Biochemist: The target is an IS200/IS605 family transposase from unclassified Candidatus Dependentiae, possibly just one domain of it.

Target sequence: MYSKLYYHVVWKTKNKEPNIKNEFKKDLYLYIGQIIKTKGWHLIAIGGIENHVHILVQIEPQNTVSDLVCKIKSNSSRFIKLNFDPNFAWQEGYGVLTIDRHSVKRIKNYILNQEEHHKINI

Starting minibinder: MYEFKFKLGGYTLEFESDNERQIEEMEKKAKKKGKKKSKFSEDQLLEFLIELLDDFMDDDDDDD

Backbone model:
Amino acid sequence: MYSKLYYHVVWKTKNKEPNIKNEFKKDLYLYIGQIIKTKGWHLIAIGGIENHVHILVQIEPQNTVSDLVCKIKSNSSRFIKLNFDPNFAWQEGYGVLTIDRHSVKRIKNYILNQEEHHKINI
Amino acid sequence: MYEFKFKLGGYTLEFESDNERQIEEMEKKAKKKGKKKSKFSEDQLLEFLIELLDDFMDDDDDDD
């Protein structure tokens, strides 16, 4: 019955600071996944390097990407500040691309290979 | 907060930023590359749109 909406969403750290350190990157990604799950959304993939995050997420038509990003940023920045880096901040804004269902697997692979992708394109 | 929304080939691309120049740059890139959409396979179109997302991740505070 419901339309399924798939979004590739990206956002970055404040001033592109490379402060998503490997020591807490997994914890951060798990925390973002928990935020998404708590809202009733479905996280398909998450990835990135030290200065940005990509997600592929399925949300309901009545929800907006703006609200999704706002919720993720506020809760995850608090999580990082309290547990790992009190100076951590996200940059305002985000990018989003609506994804057709047939492209989901390709985008998932792209997101999961972000570190390799950026090392090649340095 | 500034925003730009762009539709191409059944895809919707949207950017939000507090940096107006970044939004204007993304709009120019999207419109310039979008003029070639009739030449793209579906895979090429998707890669082009993903590249625009990656360009959004570029440092835009370094225009001098």
């Amino acid at each position: 019955m419901y339309s399924k909406l798939y979004y590739h969403v990206v956002w970055k750290t404040k001033n592109k600071e490379p402060n998503i350190k490997n020591e807490f990157k997994k914890d951060l990604y798990l925390y973002i996944g928990q935020i998404i799950k708590t809202k009733g959304w479905h996280l398909i993939a998450i990835g990135g390097i030290e200065n940005h995050v990509h997600i592929l997420v399925q949300i309901e038509p009545q929800n907006t990407v703006s609200d999704l990003v706002c919720k993720i940023k506020s809760n995850s920045s608090r999580f990082i500040k309290l547990n790992f880096d009190p100076n951590f901040a996200w940059q305002e804004g985000y990018g989003v691309l609506t994804i057709d269902r047939h492209s989901v697997k390709r985008i998932k692979n792209y997101i999961l290979n972000q570190e390799e992708h950026h090392k090649i394109n340095i | 907060m500034y925003e730009f929304k762009f539709k191409l080939g059944g895809y919707t691309l949207e950017f939000e930023s507090d940096n107006e120049r970044q939004i204007e740059e993304m709009e120019k890139k999207a419109k310039k590359k979008g003029k070639k959409k009739s030449k793209f396979s579906e895979d090429q179109l998707l890669e082009f749109l993903i590249e625009l997302l990656d360009d959004f991740m570029d440092d835009d505070d370094d225009d001098d």

Structural biologist: Every structure and outcome here comes from a computed picture of the interface, with no laboratory measurement behind it.

Biochemist: The first mutant is M57L, in the binder's second helix. What does the methionine touch, and how does leucine compare?

Structural biologist: M57 rests against the target's V10, W11, K12 and H52. The predicted effect is positive, so this mutant becomes the template, the design that later replacements build on. Leucine keeps V10, W11 and H52 and trades K12 for H54, while the binder's F56 picks up target V10. A shorter, less flexible hydrophobic side chain probably sits more snugly against these strands.

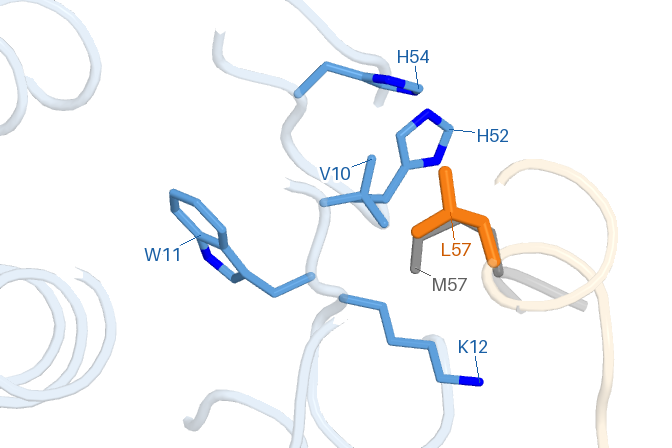
M57L beside target V10, W11, K12, H52 and H54, with the old side chain gray, the new one orange and target residues blue. These views use one predicted model apiece and draw its polar contacts as dashes; the discussion ignores those that don't recur across predictions.

Biochemist: What about L49I, in the same helix?

Structural biologist: L49 lies against target L97. Here the predicted effect is negative, and leucine stays. Isoleucine still reaches L97, but the binder's L53 loses target V10 and G95, and its T12 loses a hydrogen bond to target T98. Branching close to the backbone may disturb how the neighbors settle.

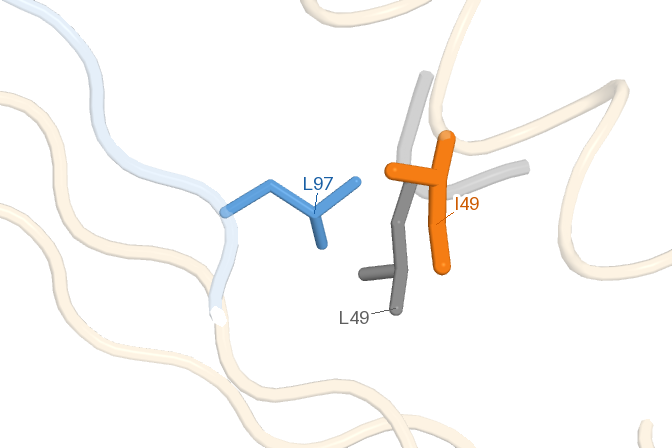
L49I with target L97.

Biochemist: E47D shortens an acidic side chain on that helix. What happens?

Structural biologist: In the template, E47 only grazes target R106. The predicted effect is neutral, so the replacement is not kept. Aspartate does form a salt bridge with R106, but such a pair may gain little when it has to compete with water.

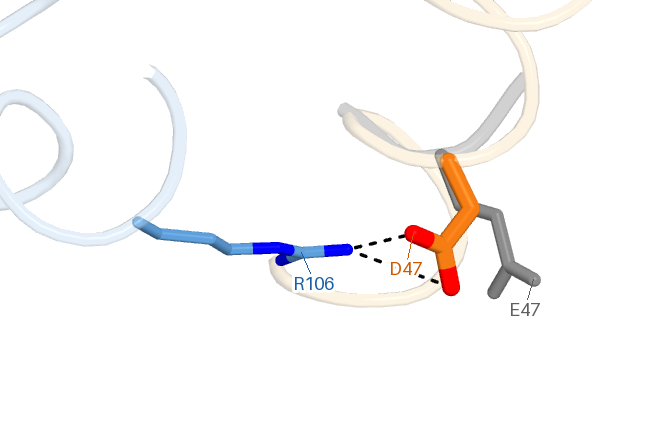
E47D with target R106.

Biochemist: And E16V, on the binder's second strand?

Structural biologist: E16 contacts target G93 and Y94, pairing backbone to backbone with Y94. Valine has a positive predicted effect and joins the template. It makes the same contacts, so they don't explain the gain. One possibility is that valine's preference for strands steadies the segment that pairs with the target.

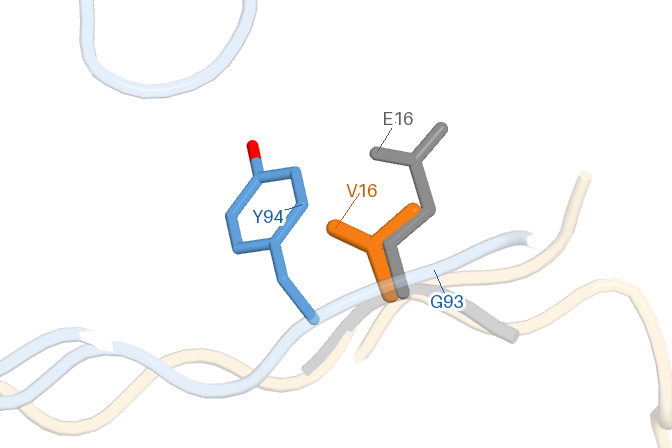
E16V with target G93 and Y94.

Biochemist: How does the binder respond to L49Q?

Structural biologist: The leucine is still sitting against target L97. The predicted effect is strongly negative, and we keep the template. Glutamine also touches L97, and new contacts appear elsewhere, but binder T12 again loses a hydrogen bond to target T98, and binder L57 loses target W11. A polar amide is probably a poor partner for L97. Together with the isoleucine result, this suggests that both shape and hydrophobicity matter here.

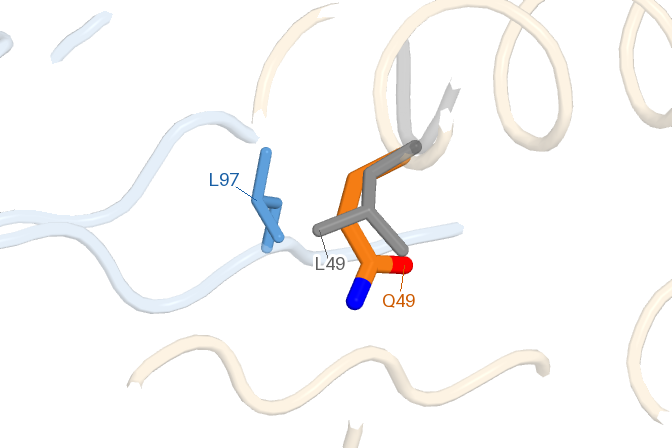
L49Q with target L97.

Biochemist: E42A takes a charge off the second helix. Does that matter?

Structural biologist: E42 just brushes target S103. With alanine the predicted effect is negligible, and the template stands. A42 has no lasting contact with the target, while binder D60 gains a salt bridge to target K16. The glutamate seems to contribute little.

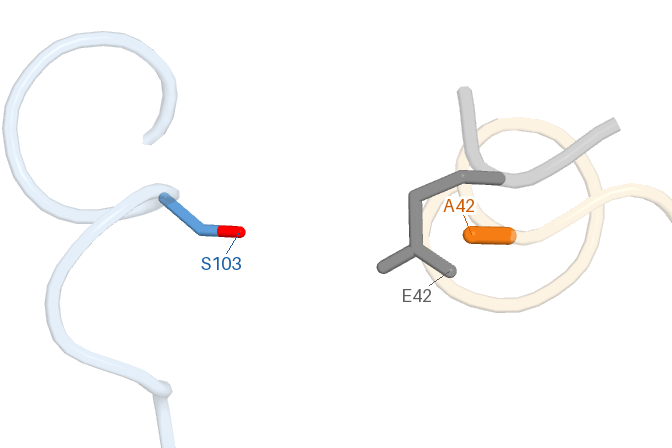
E42A with target S103.

Biochemist: What do you see for E14D+L46N+L57F?

Structural biologist: Binder E14 lies against target V96 and pairs with its backbone. L46 meets target R106 and I107, and L57 meets V10, W11, H52 and H54. The combined predicted effect is strongly negative, so none is adopted. The binder can no longer be placed reliably, leaving no new contacts to interpret. Aspartate could weaken the strand, asparagine could spoil a hydrophobic contact and phenylalanine could crowd its site, but this mutant cannot separate those causes.

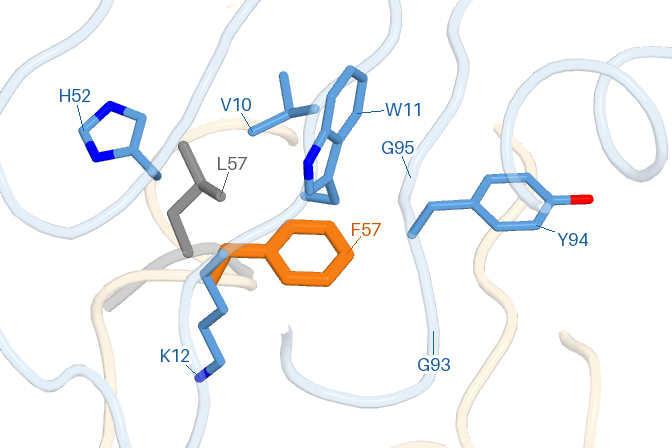
L57F, from the combined mutant, with target V10, W11, K12, H52 and G93 to G95.

Biochemist: F56Y adds a hydroxyl to a ring on the second helix. What does it do?

Structural biologist: F56 lies against target V10, Y94 and G95, and its backbone hydrogen-bonds to K12. The predicted effect comes out neutral, so phenylalanine remains. Tyrosine preserves all that and adds a hydrogen bond to the backbone of Y94. The new bond may only repay the cost of taking the hydroxyl out of water.

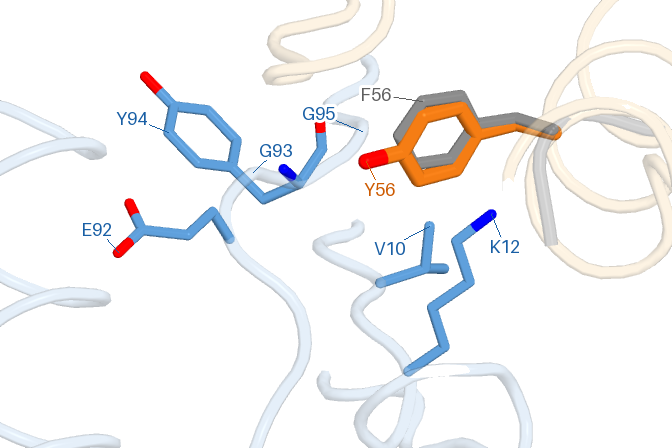
F56Y with target V10, K12 and E92 to G95.

Biochemist: And L57F by itself?

Structural biologist: It replaces the leucine nestled among target V10, W11, H52 and H54. Even alone, its predicted effect is strongly negative, and it is dropped. The ring touches V10, W11 and K12 and the backbone bonds to K16, but both histidines are lost. Binder L53 also loses target L97, and binder F56 loses G95 and its bond to K12. The ring is probably too bulky and displaces the helix, which could account for much of the earlier combined result.

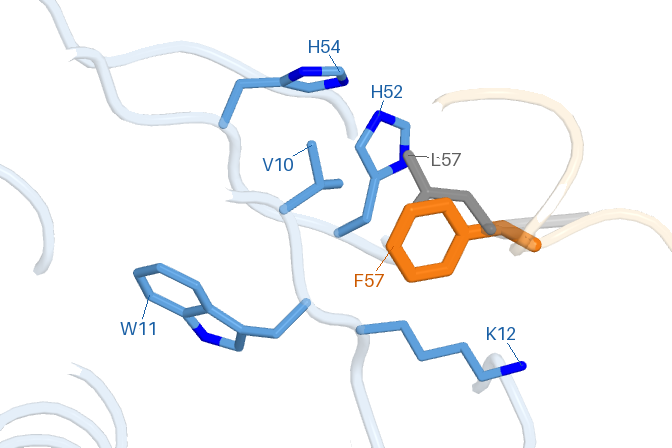
L57F with target V10, W11, K12, H52 and H54.

Biochemist: How about D43A, near the start of that helix?

Structural biologist: D43 forms a salt bridge with target R106. Removing it has no appreciable predicted effect, and the template is unchanged. Alanine hardly reaches the arginine. As with E47D, pairing a charge with R106 appears to count for little.

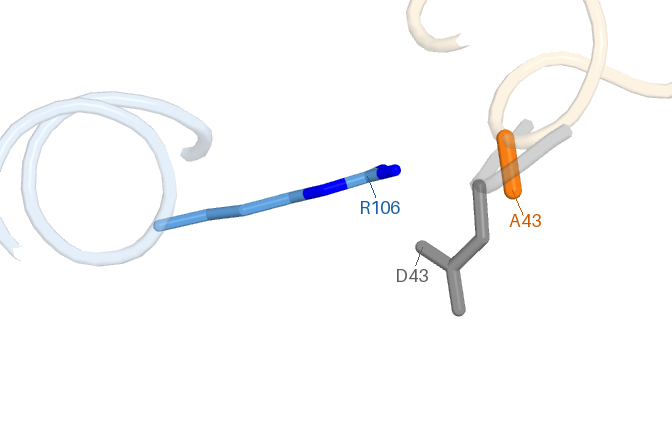
D43A with target R106.

Biochemist: Next is L13I+E14W+Q22E, spanning the binder's second strand and first helix. How does it fare?

Structural biologist: L13 contacts target L97, E14 lies along V96, and Q22 only skims K12. Together they give a positive predicted effect, and all enter the template. I13 keeps L97. W14 retains the contact and backbone pairing with V96 and extends to target Y7 and V65. E22 forms a salt bridge with K12, and binder D60 forms one with target K16. The broad indole covering more hydrophobic surface is a plausible reason, but no replacement can take sole credit.

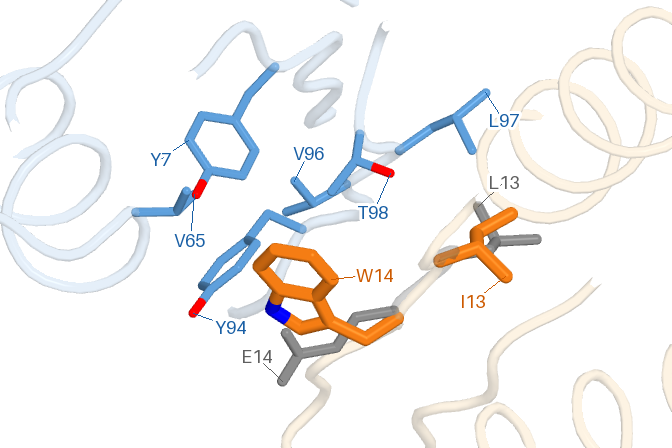
E14W and L13I with target Y7, V65, Y94, V96, L97 and T98.

Biochemist: What does I50V do on this template?

Structural biologist: I50, in the second helix, touches I107 and Y110 on a target helix. The predicted effect is neutral, and isoleucine is retained. Valine holds Y110 but gives up I107, and binder D60 loses its salt bridge to target K16. A slightly smaller hydrophobic group apparently suffices.

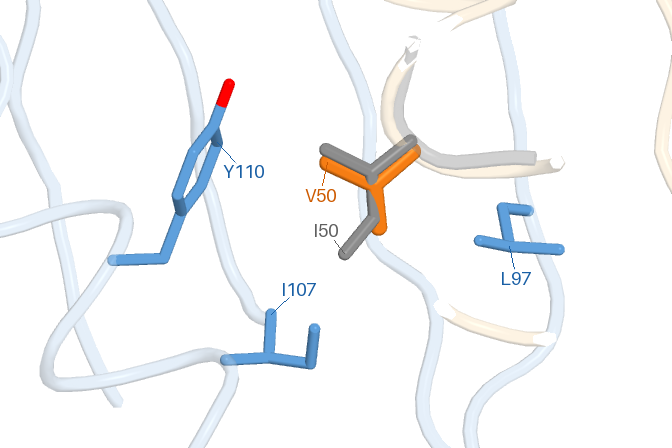
I50V with target L97, I107 and Y110.

Biochemist: And W14E+L46V+D58A?

Structural biologist: W14 covers target Y7, V65 and V96, L46 meets R106 and I107, and the loop residue D58 is at the fringe of K16. This set has a negative predicted effect and is left behind. Glutamate keeps V96 but loses Y7 and V65, valine loses I107, and A58 gains a backbone hydrogen bond to K16. Binder L53 also slips off target V96. Reduced hydrophobic coverage is the likely cost, though its division between positions is unknown.

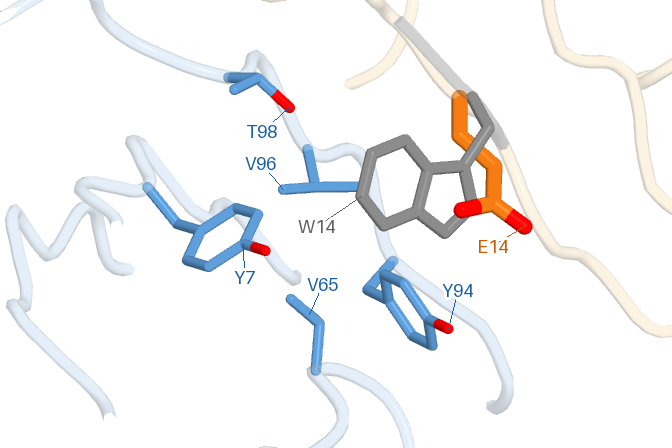
W14E with target Y7, V65, Y94, V96 and T98.

Biochemist: What happens with F56Q?

Structural biologist: F56 now rests on target Y94 and G95, with its backbone bonded to K12. For glutamine the predicted effect is negative, so the template holds. Only the backbone bond survives, and binder L53 loses target L97 while binder L57 loses W11 and H54. Since tyrosine is tolerated, an aromatic ring here probably helps seat the neighboring leucines as well as itself.

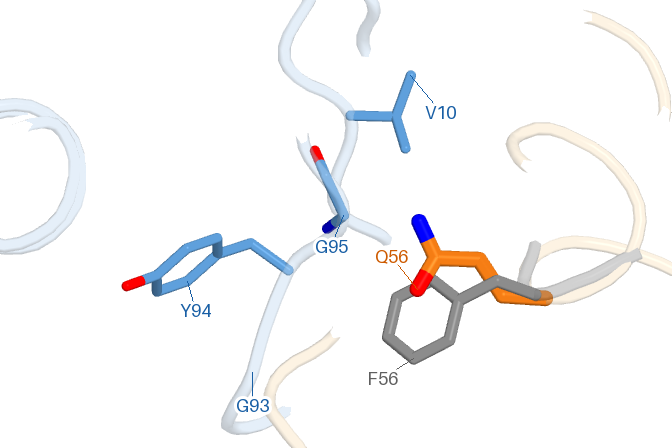
F56Q with target V10, G93, Y94 and G95.

Biochemist: How does E47D behave in the current template?

Structural biologist: E47 still makes only glancing contact with target R106. Once more the predicted effect is neutral, and glutamate stays. Aspartate forms the salt bridge as before, again suggesting that this pairing adds little.

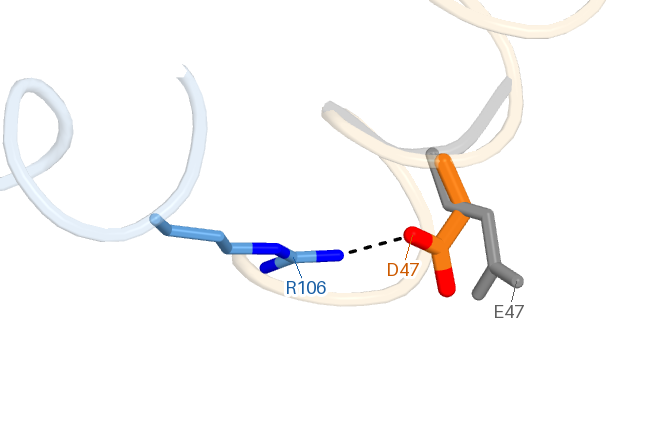
E47D in the current template, with target R106.

Biochemist: What about M1E+W14Y+L46F?

Structural biologist: M1, at the binder's tip, brushes target E92 and G93. W14 spans target Y7, V65 and V96, and L46 sits against R106 and I107. The predicted effect of the combination is negative, and it is not carried forward. E1 has no stable contact, Y14 keeps V96 without reaching Y7 or V65, and F46 retains leucine's partners. Binder L53 loses target V96 and binder F56 loses G95. Tyrosine may be too small to stand in for tryptophan, but the other replacements could also contribute.

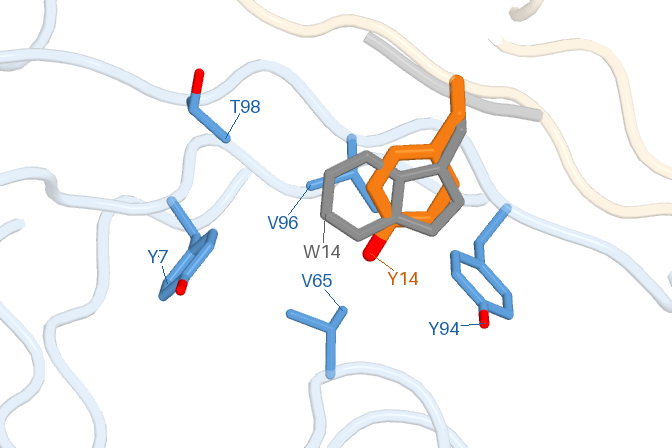
W14Y with target Y7, V65, Y94, V96 and T98.

Biochemist: Which design is best overall?

Structural biologist: The one carrying L13I+E14W+E16V+Q22E+M57L. Relative to the start, the predicted effect is strongly positive, and the interface is modelled with confidence.

Final minibinder: MYEFKFKLGGYTIWFVSDNEREIEEMEKKAKKKGKKKSKFSEDQLLEFLIELLDDFLDDDDDDD

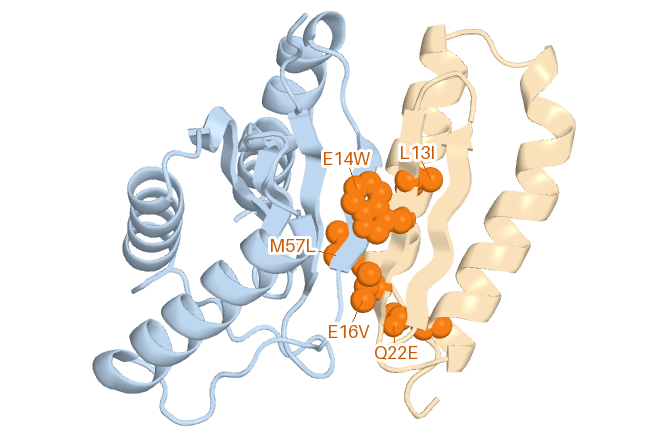
The whole final complex, with the target pale blue, the binder pale orange and side chains that differ from the start as orange spheres.

Biochemist: So what does this target want from a binder?

Structural biologist: The predictions favor a strand paired with the target's strand edge, backed by a helix with a hydrophobic face. Binder T12, W14 and V16 make backbone bonds to target T98, V96 and Y94, respectively. Valine is preferred to glutamate at 16. Tryptophan looks best at 14, where it reaches target Y7 and V65, although that evidence comes only from combined replacements, as does the support for I13 and E22.

On the helix, the predictions favor leucine at 49 against target L97, phenylalanine or tyrosine at 56 against Y94 and G95, and leucine at 57 among V10, W11, H52 and H54. Binder L53 lies at the center of this face but is never varied, and L46 is never changed alone. Position 50 accepts isoleucine or valine.

The replacements to avoid are glutamine at 49 or 56, isoleucine at 49 and phenylalanine at 57. Changing the acidic residues at 42, 43 and 47 makes little predicted difference, so a close hydrophobic fit seems to matter more than salt bridges to target R106.